The target is a DUF3037 domain-containing protein from Actinomycetes, possibly one domain of a longer chain. The site spans helices, strands and loops, and the binder is an antibody Fv.

Target sequence: MSTHLSPSLGFDYALLQAVPRVDRGERINVGALLYCKQADFLAAEIHIDAARLRALDPEVDLTGVTDALEAIRAICAGDPKAGQAGAGTLRSRFGWLTAPRSAVVQTGPVHGGLTADPTAELARLMNRLVR

Starting binder: VH: QVQLQQSDAELVKPGASVKISCKASGYSFTSFAMHWVKQKPEQGLEWIGYIQPAYGQTKYNEKFKGKATLTADKSSSTAYMQLNSLTSEDSAVYFCKMSYPDYWGQGTTLTVSS VL: DIVMTQSQKFMSTSLGNRVSVTCKASQNVDNYLAWFQQKPGQSPKTLIYSATNRKSGVPDRFTGSGSGTDFTLTINNVQSEDLAEYFCQQSDDTPYTFGGGTKLEIK

Backbone model:
């Protein structure tokens, strides 16, 4: 069955990565962030495998990691509780979220691609690269 | 094929509220923002705002903040625009449109008359 | 706000001619520009998206060109059914503003 939408859209994505010990720099993928300007789409999906994360650092603060990821989702949504970080344009919020920083949850490099369906693309990235 | 089906024309009195619907089919409703556009006779088109159904996120033209409220129901693939405190200046044809590729609804004529 | 200017409000032409409708943005909008056709009493219909891409079902006599600030919709071999108003709209930055429109008359 063919899709009704023929045009492909440019998108940018970055993985969301837990870095339990920032000084060690070891990381595990815990989500993905996707921006598609022409669809006015900015969203994040989250998946934490607690066993894998604890194998990396038995003393990891799972509540802290979860709270940081939910803050990222709030920024994507432009939720008022995200404060100034959630107040900008979609592009500026993506830029803020993907800026390099030393934190327990970080974004990986920004990658580009083409998709006909940003929601399906984000789910595909989650299945291939996170879960 | 992509189709945006809007609700019927409305005749309302000043001070009332109205809620216009836009039912989408033929594409992934959550992947694309739904935009709303106002057109008065012999005047240009004005962008009102959009709603991105994935999170219910909205963006408004400052001119329409407080006037328009955008919502969406993912289960029915339907976007809504509520217009409050209606005056004769709100009499227009209102369109929904998909952000990309651009598909347009058929329009909903709103007449505000005392 | 980004101002979209269509300098010609009216254009008149004959069947079979080539016409060009222009649209200028007050700042760079890259290729985030669309062209719409609106016939009297009807809703707008998308002709061109991303400045140059013809929407499925639109005759190939319609072409879009330009990027940045200067955009052109060209109609080759004008037909009687092309009697309409033509609008541009930028989608680079909110509010996503429209041009004032160009009415095409066919003699």
């Amino acid at each position: 069955m063919s899709t009704h939408l023929s045009p492909s859209l440019g998108f940018d994505y970055a993985l969301l990565q837990a870095v339990p010990r920032v000084d060690r720099g070891e990381r595990i993928n815990v989500g993905a962030l996707l921006y598609c300007k022409q669809a006015d789409f900015l969203a994040a999906e989250i998946h934490i495998d607690a066993a894998r994360l604890r194998a990396l650092d038995p003393e990891v603060d799972l509540t802290g990691v979860t709270d940081a990821l939910e803050a990222i989702r709030a920024i994507c949504a432009g939720d008022p509780k995200a404060g100034q970080a959630g107040a900008g344009t979609l592009r500026s919020r993506f830029g803020w979220l993907t800026a390099p920083r030393s934190a327990v949850v970080q974004t990986g490099p920004v990658h580009g691609g083409l998709t006909a369906d940003p929601t399906a693309e984000l789910a595909r990235l989650m299945n291939r690269l996170v879960r | 094929q992509v189709q945006l089906q809007q609700s019927d024309a409305e005749l309302v009195k000043p001070g009332a509220s109205v809620k216009i619907s836009c039912k989408a089919s033929g594409y992934s409703f959550t992947s694309f923002a739904m935009h709303w556009v106002k057109q008065k006779p012999e005047q240009g088109l004005e962008w009102i705002g959009y709603i991105q159904p994935a999170y219910g996120q909205t963006k408004y033209n400052e001119k329409f903040k407080g006037k328009a409220t955008l919502t969406a129901d993912k289960s029915s693939s339907t976007a809504y625009m509520q217009l409050n405190s209606l005056t004769s200046e709100d009499s227009a044809v209102y369109f929904c449109k998909m952000s990309y590729p651009d598909y347009w609804g058929q329009g909903t004529t709103l007449t505000v008359s005392s | 706000d980004i101002v979209m200017t269509q300098s010609q409000k009216f254009m008149s032409t004959s069947l079979g001619n080539r016409v060009s409708v222009t649209c200028k943005a007050s700042q760079n909008v890259d290729n985030y520009l669309a062209w719409f056709q609106q016939k009297p009493g009807q809703s707008p219909k998308t002709l061109i998206y991303s400045a140059t891409n013809r929407k499925s079902g639109v005759p190939d006599r319609f072409t879009g060109s330009g990027s940045g600030t200067d955009f052109t919709l060209t109609i080759n071999n004008v037909q009687s059914e092309d009697l309409a108003e033509y609008f541009c709209q930028q989608s680079d930055d909110t509010p996503y503003t429209f041009g004032g429109g160009t009415k095409l008359e066919i003699k």

The site centers on K37, Q38, A39 and D40, flanked by the N-terminal segment (L5 to L9), D117 to T119, and a patch including A43, C76 and A77. Target residues carry no prefix, while H: and L: mark the binder's heavy and light chains, each numbered sequentially rather than by an antibody scheme. All structures and outcomes here come from computational predictions, not measurements. Each design is compared with the reference, the best design so far, which is initially the starting binder.

The first design is H:S31G + H:Q57Y. H:S31, in CDR-H1, hydrogen-bonds to D117 and T119 and rests on P118, while H:Q57, in CDR-H2, touches A77. Predicted binding is about unchanged. Glycine keeps only a backbone hydrogen bond to T119, and tyrosine adds contact with L90 and a hydrogen bond to R93. The changes may offset each other, or neither may matter much.

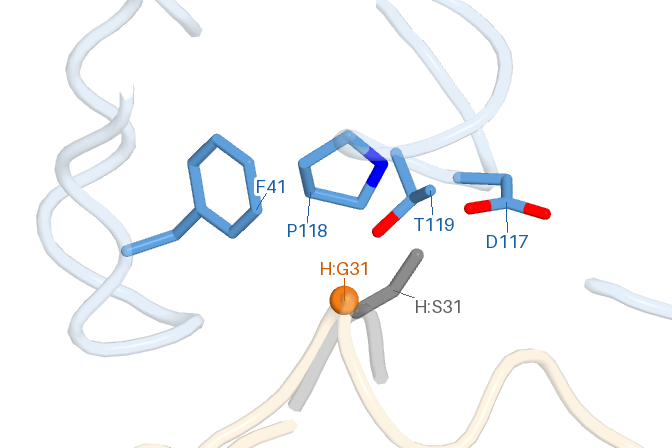
H:S31G near D117, P118 and T119, with the old side chain gray, the new one orange and target residues blue. In every panel, a dashed line is a polar contact in that particular model; the text follows the consensus of the predictions, so the two can differ.

H:S31A + L:D92G changes the same serine along with a CDR-L3 aspartate that forms a salt bridge and a backbone hydrogen bond with K37. This is a poorer predicted binder. Alanine merely touches D117, and glycine keeps only the backbone bond. Lost polar contacts may be responsible, but the two mutations cannot be separated.

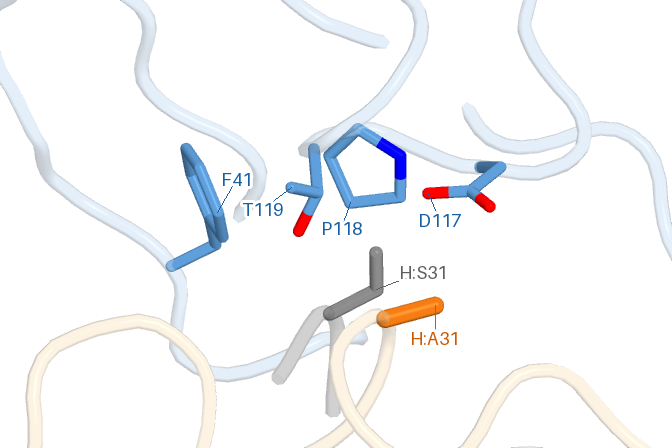
H:S31A beside D117, P118 and T119.

In H:S28T + L:Y32L, the CDR-H1 serine being replaced hydrogen-bonds to D117, and the CDR-L1 tyrosine lies against K37 and Q38. The design is predicted to bind about as well as the reference. Threonine keeps the hydrogen bond and leucine covers the same residues, so each seems an adequate substitute. The L:D92 salt bridge disappears, suggesting it is not essential.

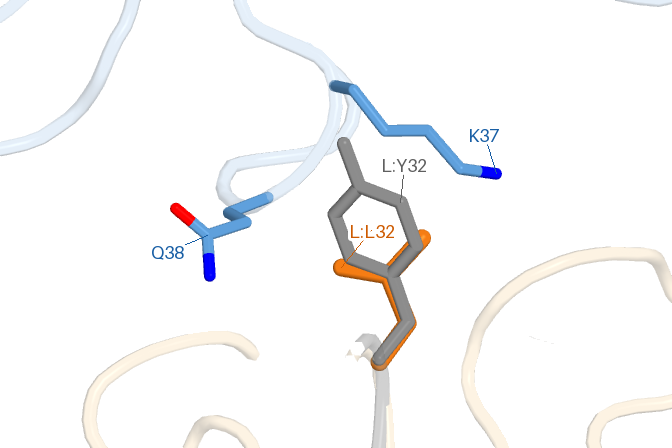
L:Y32L beside K37 and Q38.

H:Y100K replaces a CDR-H3 ring that sits against P7, L9 and Q38. The result is predicted to bind more weakly. Lysine only grazes Q38, probably because a flexible, charged chain cannot cover this partly nonpolar surface as a broad ring does.

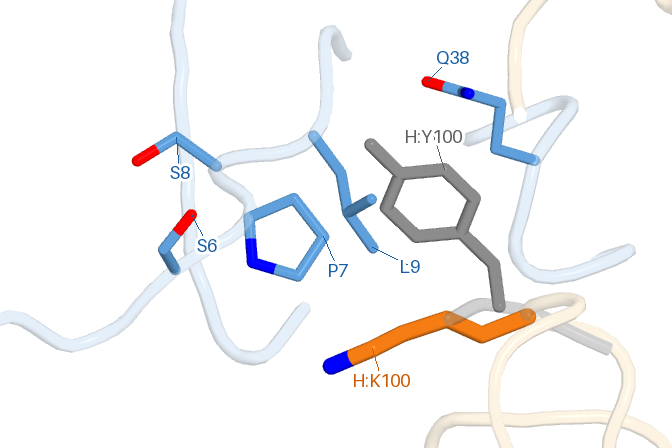
H:Y100K with P7, L9 and Q38.

H:S28Q + H:T30N exchanges two CDR-H1 hydroxyls, bonded to D117 and T119 respectively, for amides. Predicted binding holds steady. Both new residues make only faint contact, and H:Y55 and H:Q57 find new hydrogen bonds as others vanish. The original bonds at this edge appear replaceable.

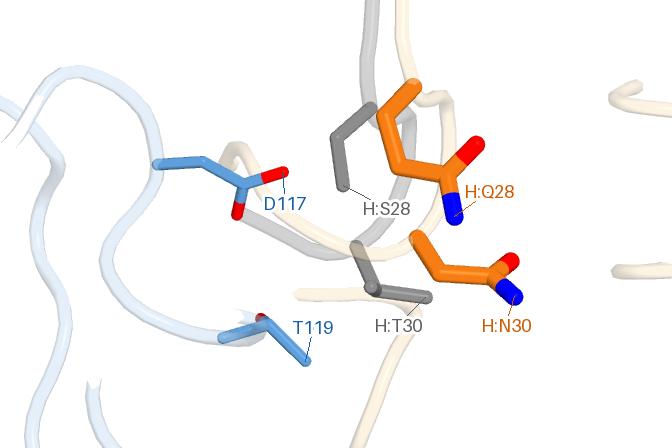
H:S28Q + H:T30N near D117 and T119.

H:P101L + L:D30E alters a CDR-H3 proline that touches L5 and P7, and a CDR-L1 aspartate with no lasting target contact. This design is a better predicted binder and becomes the reference, so both mutations carry forward. Neither new side chain contacts the target consistently, but H:S99 gains a hydrogen bond to D40. Removing proline might let the loop settle differently, though the contacts do not establish which mutation helps.

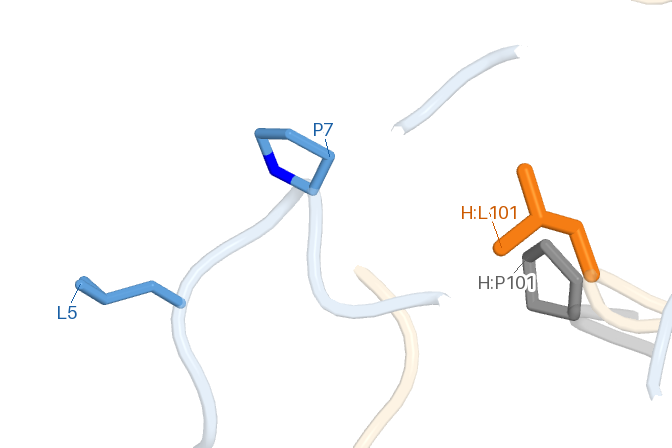
H:P101L with L5 and P7.

Next comes H:Y50F + L:Y32G. H:Y50, in CDR-H2, lies against D40, and L:Y32 covers K37 and Q38. The pair is predicted to bind much more weakly. Phenylalanine still touches D40, whereas glycine loses contact and L:D92 loses its backbone bond to K37. The missing light-chain bulk is a plausible cause, but the missing H:Y50 hydroxyl could also contribute.

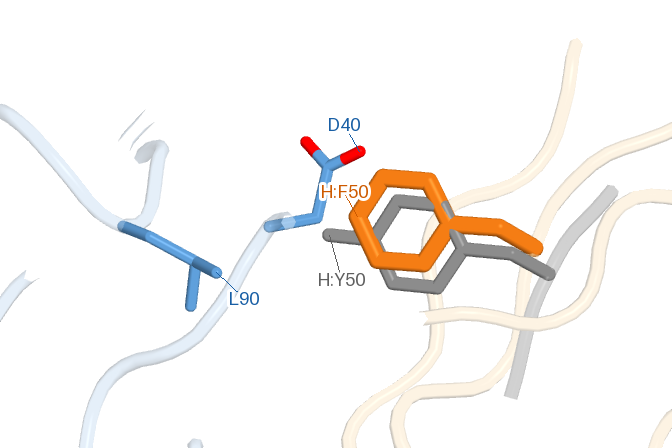
H:Y50F near D40 and L90.

H:Y50N + H:Y100L replaces the ring against D40 and the ring against L9 and Q38, where H:Y100 now also makes a backbone hydrogen bond. A poorer predicted binder results. Asparagine scarcely reaches D40, and leucine retains only packing with Q38. Both smaller residues cover less of the target, so either could account for the decline.

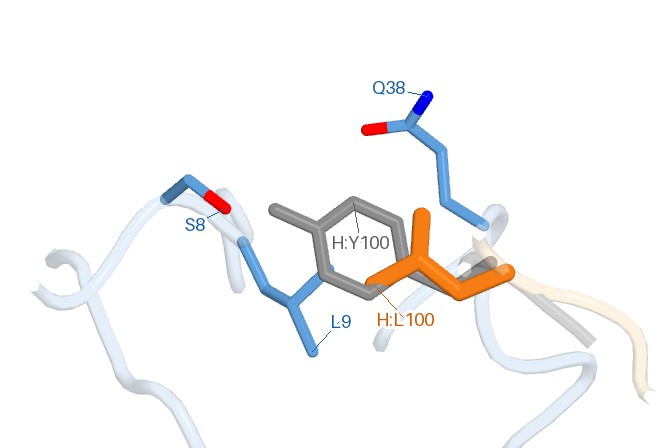
H:Y100L with S8, L9 and Q38.

H:Q57A + L:D93Y changes the glutamine touching A77 and a CDR-L3 aspartate that brushes T89. The prediction shows no clear difference in binding. Alanine still reaches A77, and tyrosine settles against T89. With glutamine, tyrosine and alanine all accommodated, heavy position 57 looks permissive.

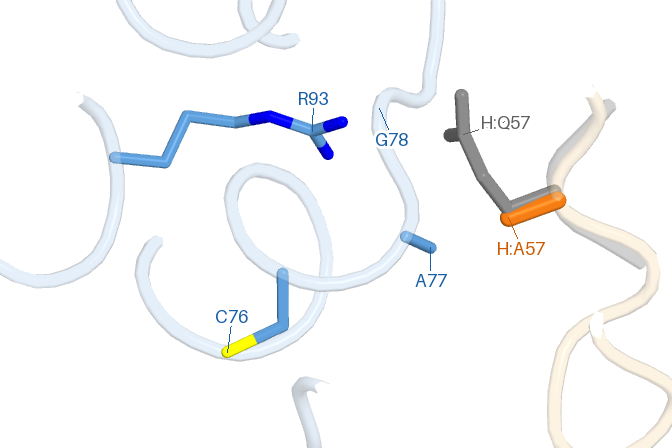
H:Q57A near C76, A77 and R93.

H:A33S adds a hydroxyl to a CDR-H1 residue that touches D40 and shares a backbone hydrogen bond with A39. The design is predicted to bind more tightly, and it becomes the reference. Serine keeps those contacts and adds hydrogen bonds to D40 and the A39 backbone, while H:S99 gives up its bond to D40. The likely advantage is a donor small enough to fit beside the carboxylate.

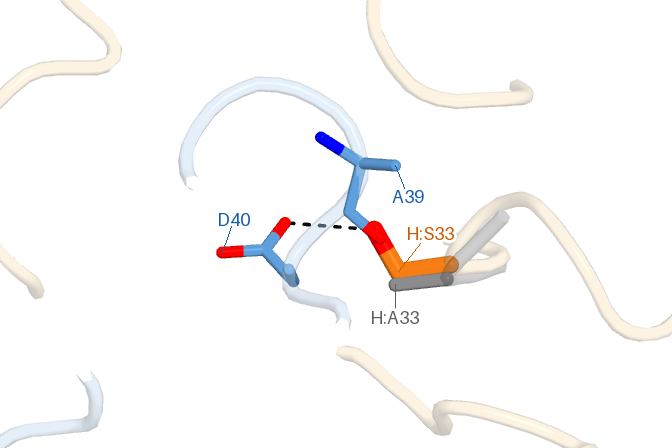
H:A33S beside A39 and D40.

H:S33R + H:Y55F changes that serine, bonded to A39 and D40, and a CDR-H2 tyrosine that rests on A43, C76 and A77 and hydrogen-bonds to the A44 backbone. This is a far poorer predicted binder. No reliable bound arrangement emerges, so new contacts cannot be assigned. Arginine may be too large despite complementing the charge of D40, although losing the tyrosine hydroxyl could also matter.

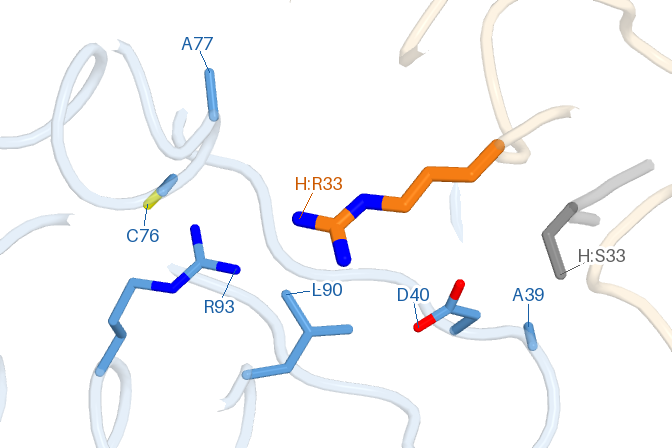
H:S33R with A39, D40, L90 and R93.

L:Y32R puts arginine in place of the ring covering K37 and Q38. Predicted binding is much weaker. Arginine still touches K37 but brings positive charge close to both K37 and R91, and the L:D92 salt bridge and H:Y100 contact with Q38 are lost. Repulsion is a likely cause. Together with the leucine and glycine designs, this suggests a need for uncharged bulk.

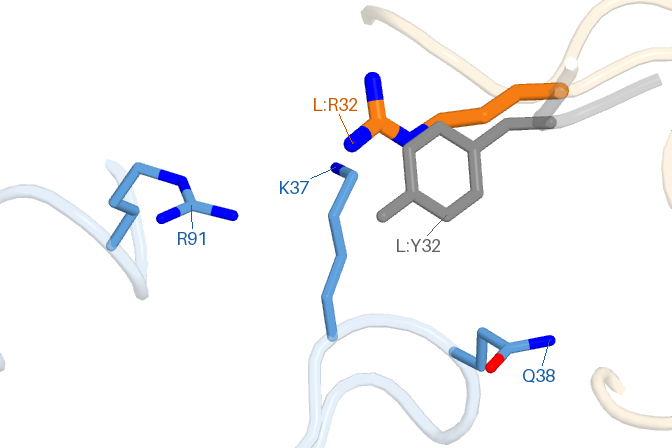
L:Y32R near K37, Q38 and R91.

H:S33H changes only the serine bonded to A39 and D40. The design is predicted to bind far more weakly. Its placement on the target is too uncertain to read contacts from. Since alanine and serine fit while the histidine and arginine designs lose a defined position, limited space is the simplest inference.

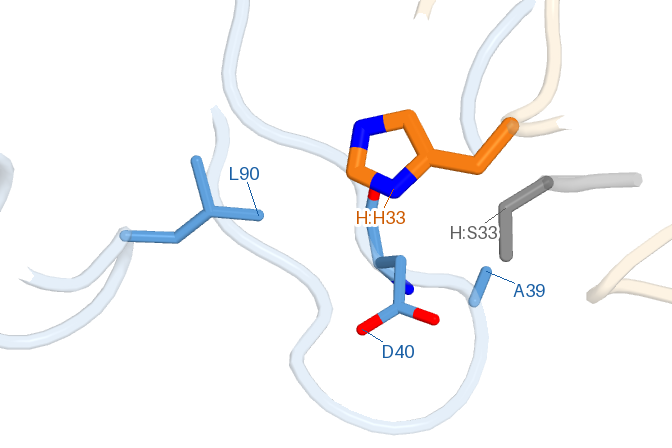
H:S33H with A39, D40 and L90.

H:S31G, now on its own, removes the side chain contacting D117, P118 and T119. It leaves predicted binding essentially as it was. Glycine keeps a backbone bond to T119, so the serine hydroxyl seems dispensable, perhaps because water can satisfy these groups about as well.

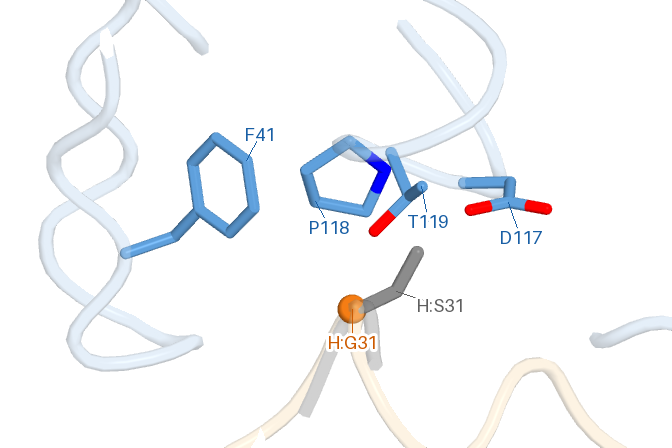
H:S31G near D117, P118 and T119.

L:K55Q neutralizes a CDR-L2 lysine that has no regular contact with the target. The predicted binding stays level. Glutamine also makes no lasting contact, so this position is probably too distant to matter much.

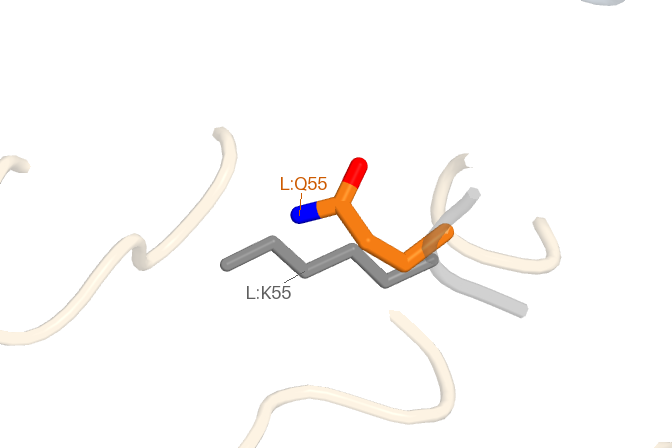
L:K55Q, with no target residue close enough to be drawn.

H:Q52L replaces a CDR-H2 glutamine that hydrogen-bonds to the A39 backbone and touches F41. The design and the reference are comparable predicted binders. Leucine loses the bond but stays against F41, where nonpolar packing may be enough.

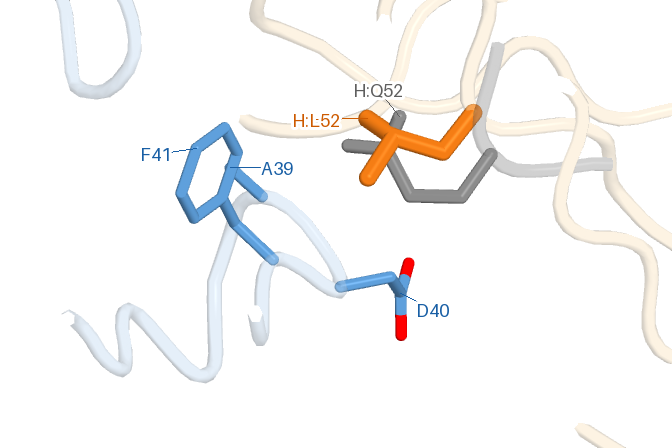
H:Q52L beside A39, D40 and F41.

H:Y50I changes only the tyrosine lying against D40. The outcome is a much poorer predicted binder. Isoleucine still touches D40, but the H:H35 hydrogen bond to D40 is lost, as are bonds from H:S33 to the A39 backbone and from H:T30 to T119. Tyrosine may help hold the surrounding polar network in place, which would fit the weaker predictions for the phenylalanine and asparagine designs too.

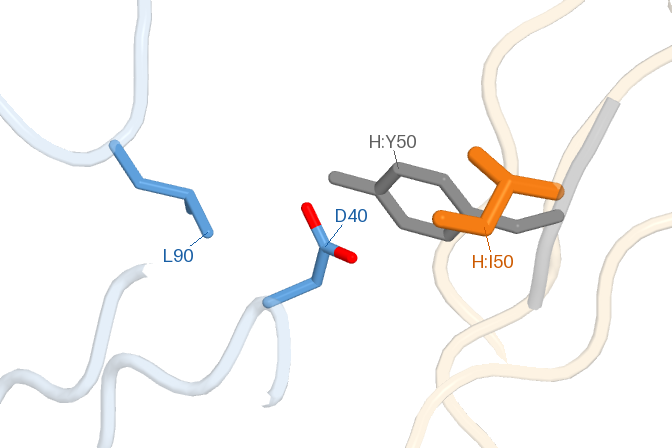
H:Y50I near D40 and L90.

The best design overall is H:A33S + H:P101L + L:D30E. It is predicted to bind more tightly than the starting binder, with a confidently modelled interface in which H:L101 touches L5.

Final binder: VH: QVQLQQSDAELVKPGASVKISCKASGYSFTSFSMHWVKQKPEQGLEWIGYIQPAYGQTKYNEKFKGKATLTADKSSSTAYMQLNSLTSEDSAVYFCKMSYLDYWGQGTTLTVSS VL: DIVMTQSQKFMSTSLGNRVSVTCKASQNVENYLAWFQQKPGQSPKTLIYSATNRKSGVPDRFTGSGSGTDFTLTINNVQSEDLAEYFCQQSDDTPYTFGGGTKLEIK

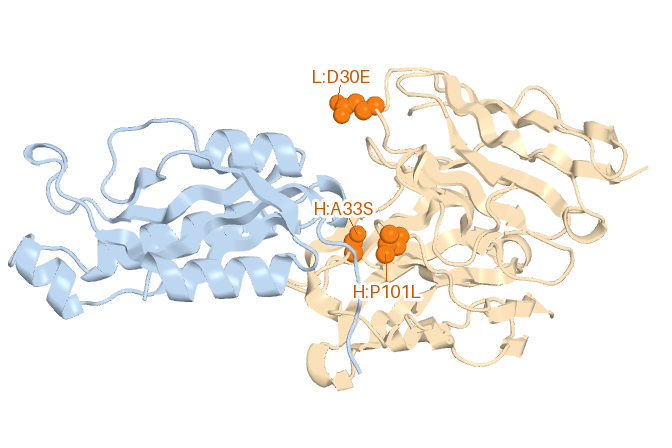
The final complex, with the target pale blue, the binder pale orange and side chains that differ from the start as orange spheres.

The predictions favor a binder built around K37 to D40. D40 is best met by a small hydrogen-bond donor at H:33 and tyrosine at H:50, alongside its partners H:H35 and L:Y96, which were never varied. K37 and Q38 call for uncharged bulk at L:32, either tyrosine or leucine, and L9 and Q38 favor tyrosine at H:100. H:L101 and L:E30 are favored as a pair, for uncertain reasons. H:Y55 and L:D92 are prudent to keep, although neither was changed alone.

The predictions leave more freedom at H:28, H:30, H:52, H:57, L:55 and L:93, and accept glycine at H:31. They argue against large side chains at H:33, positive charge or glycine at L:32, and replacing the tyrosines at H:50 and H:100.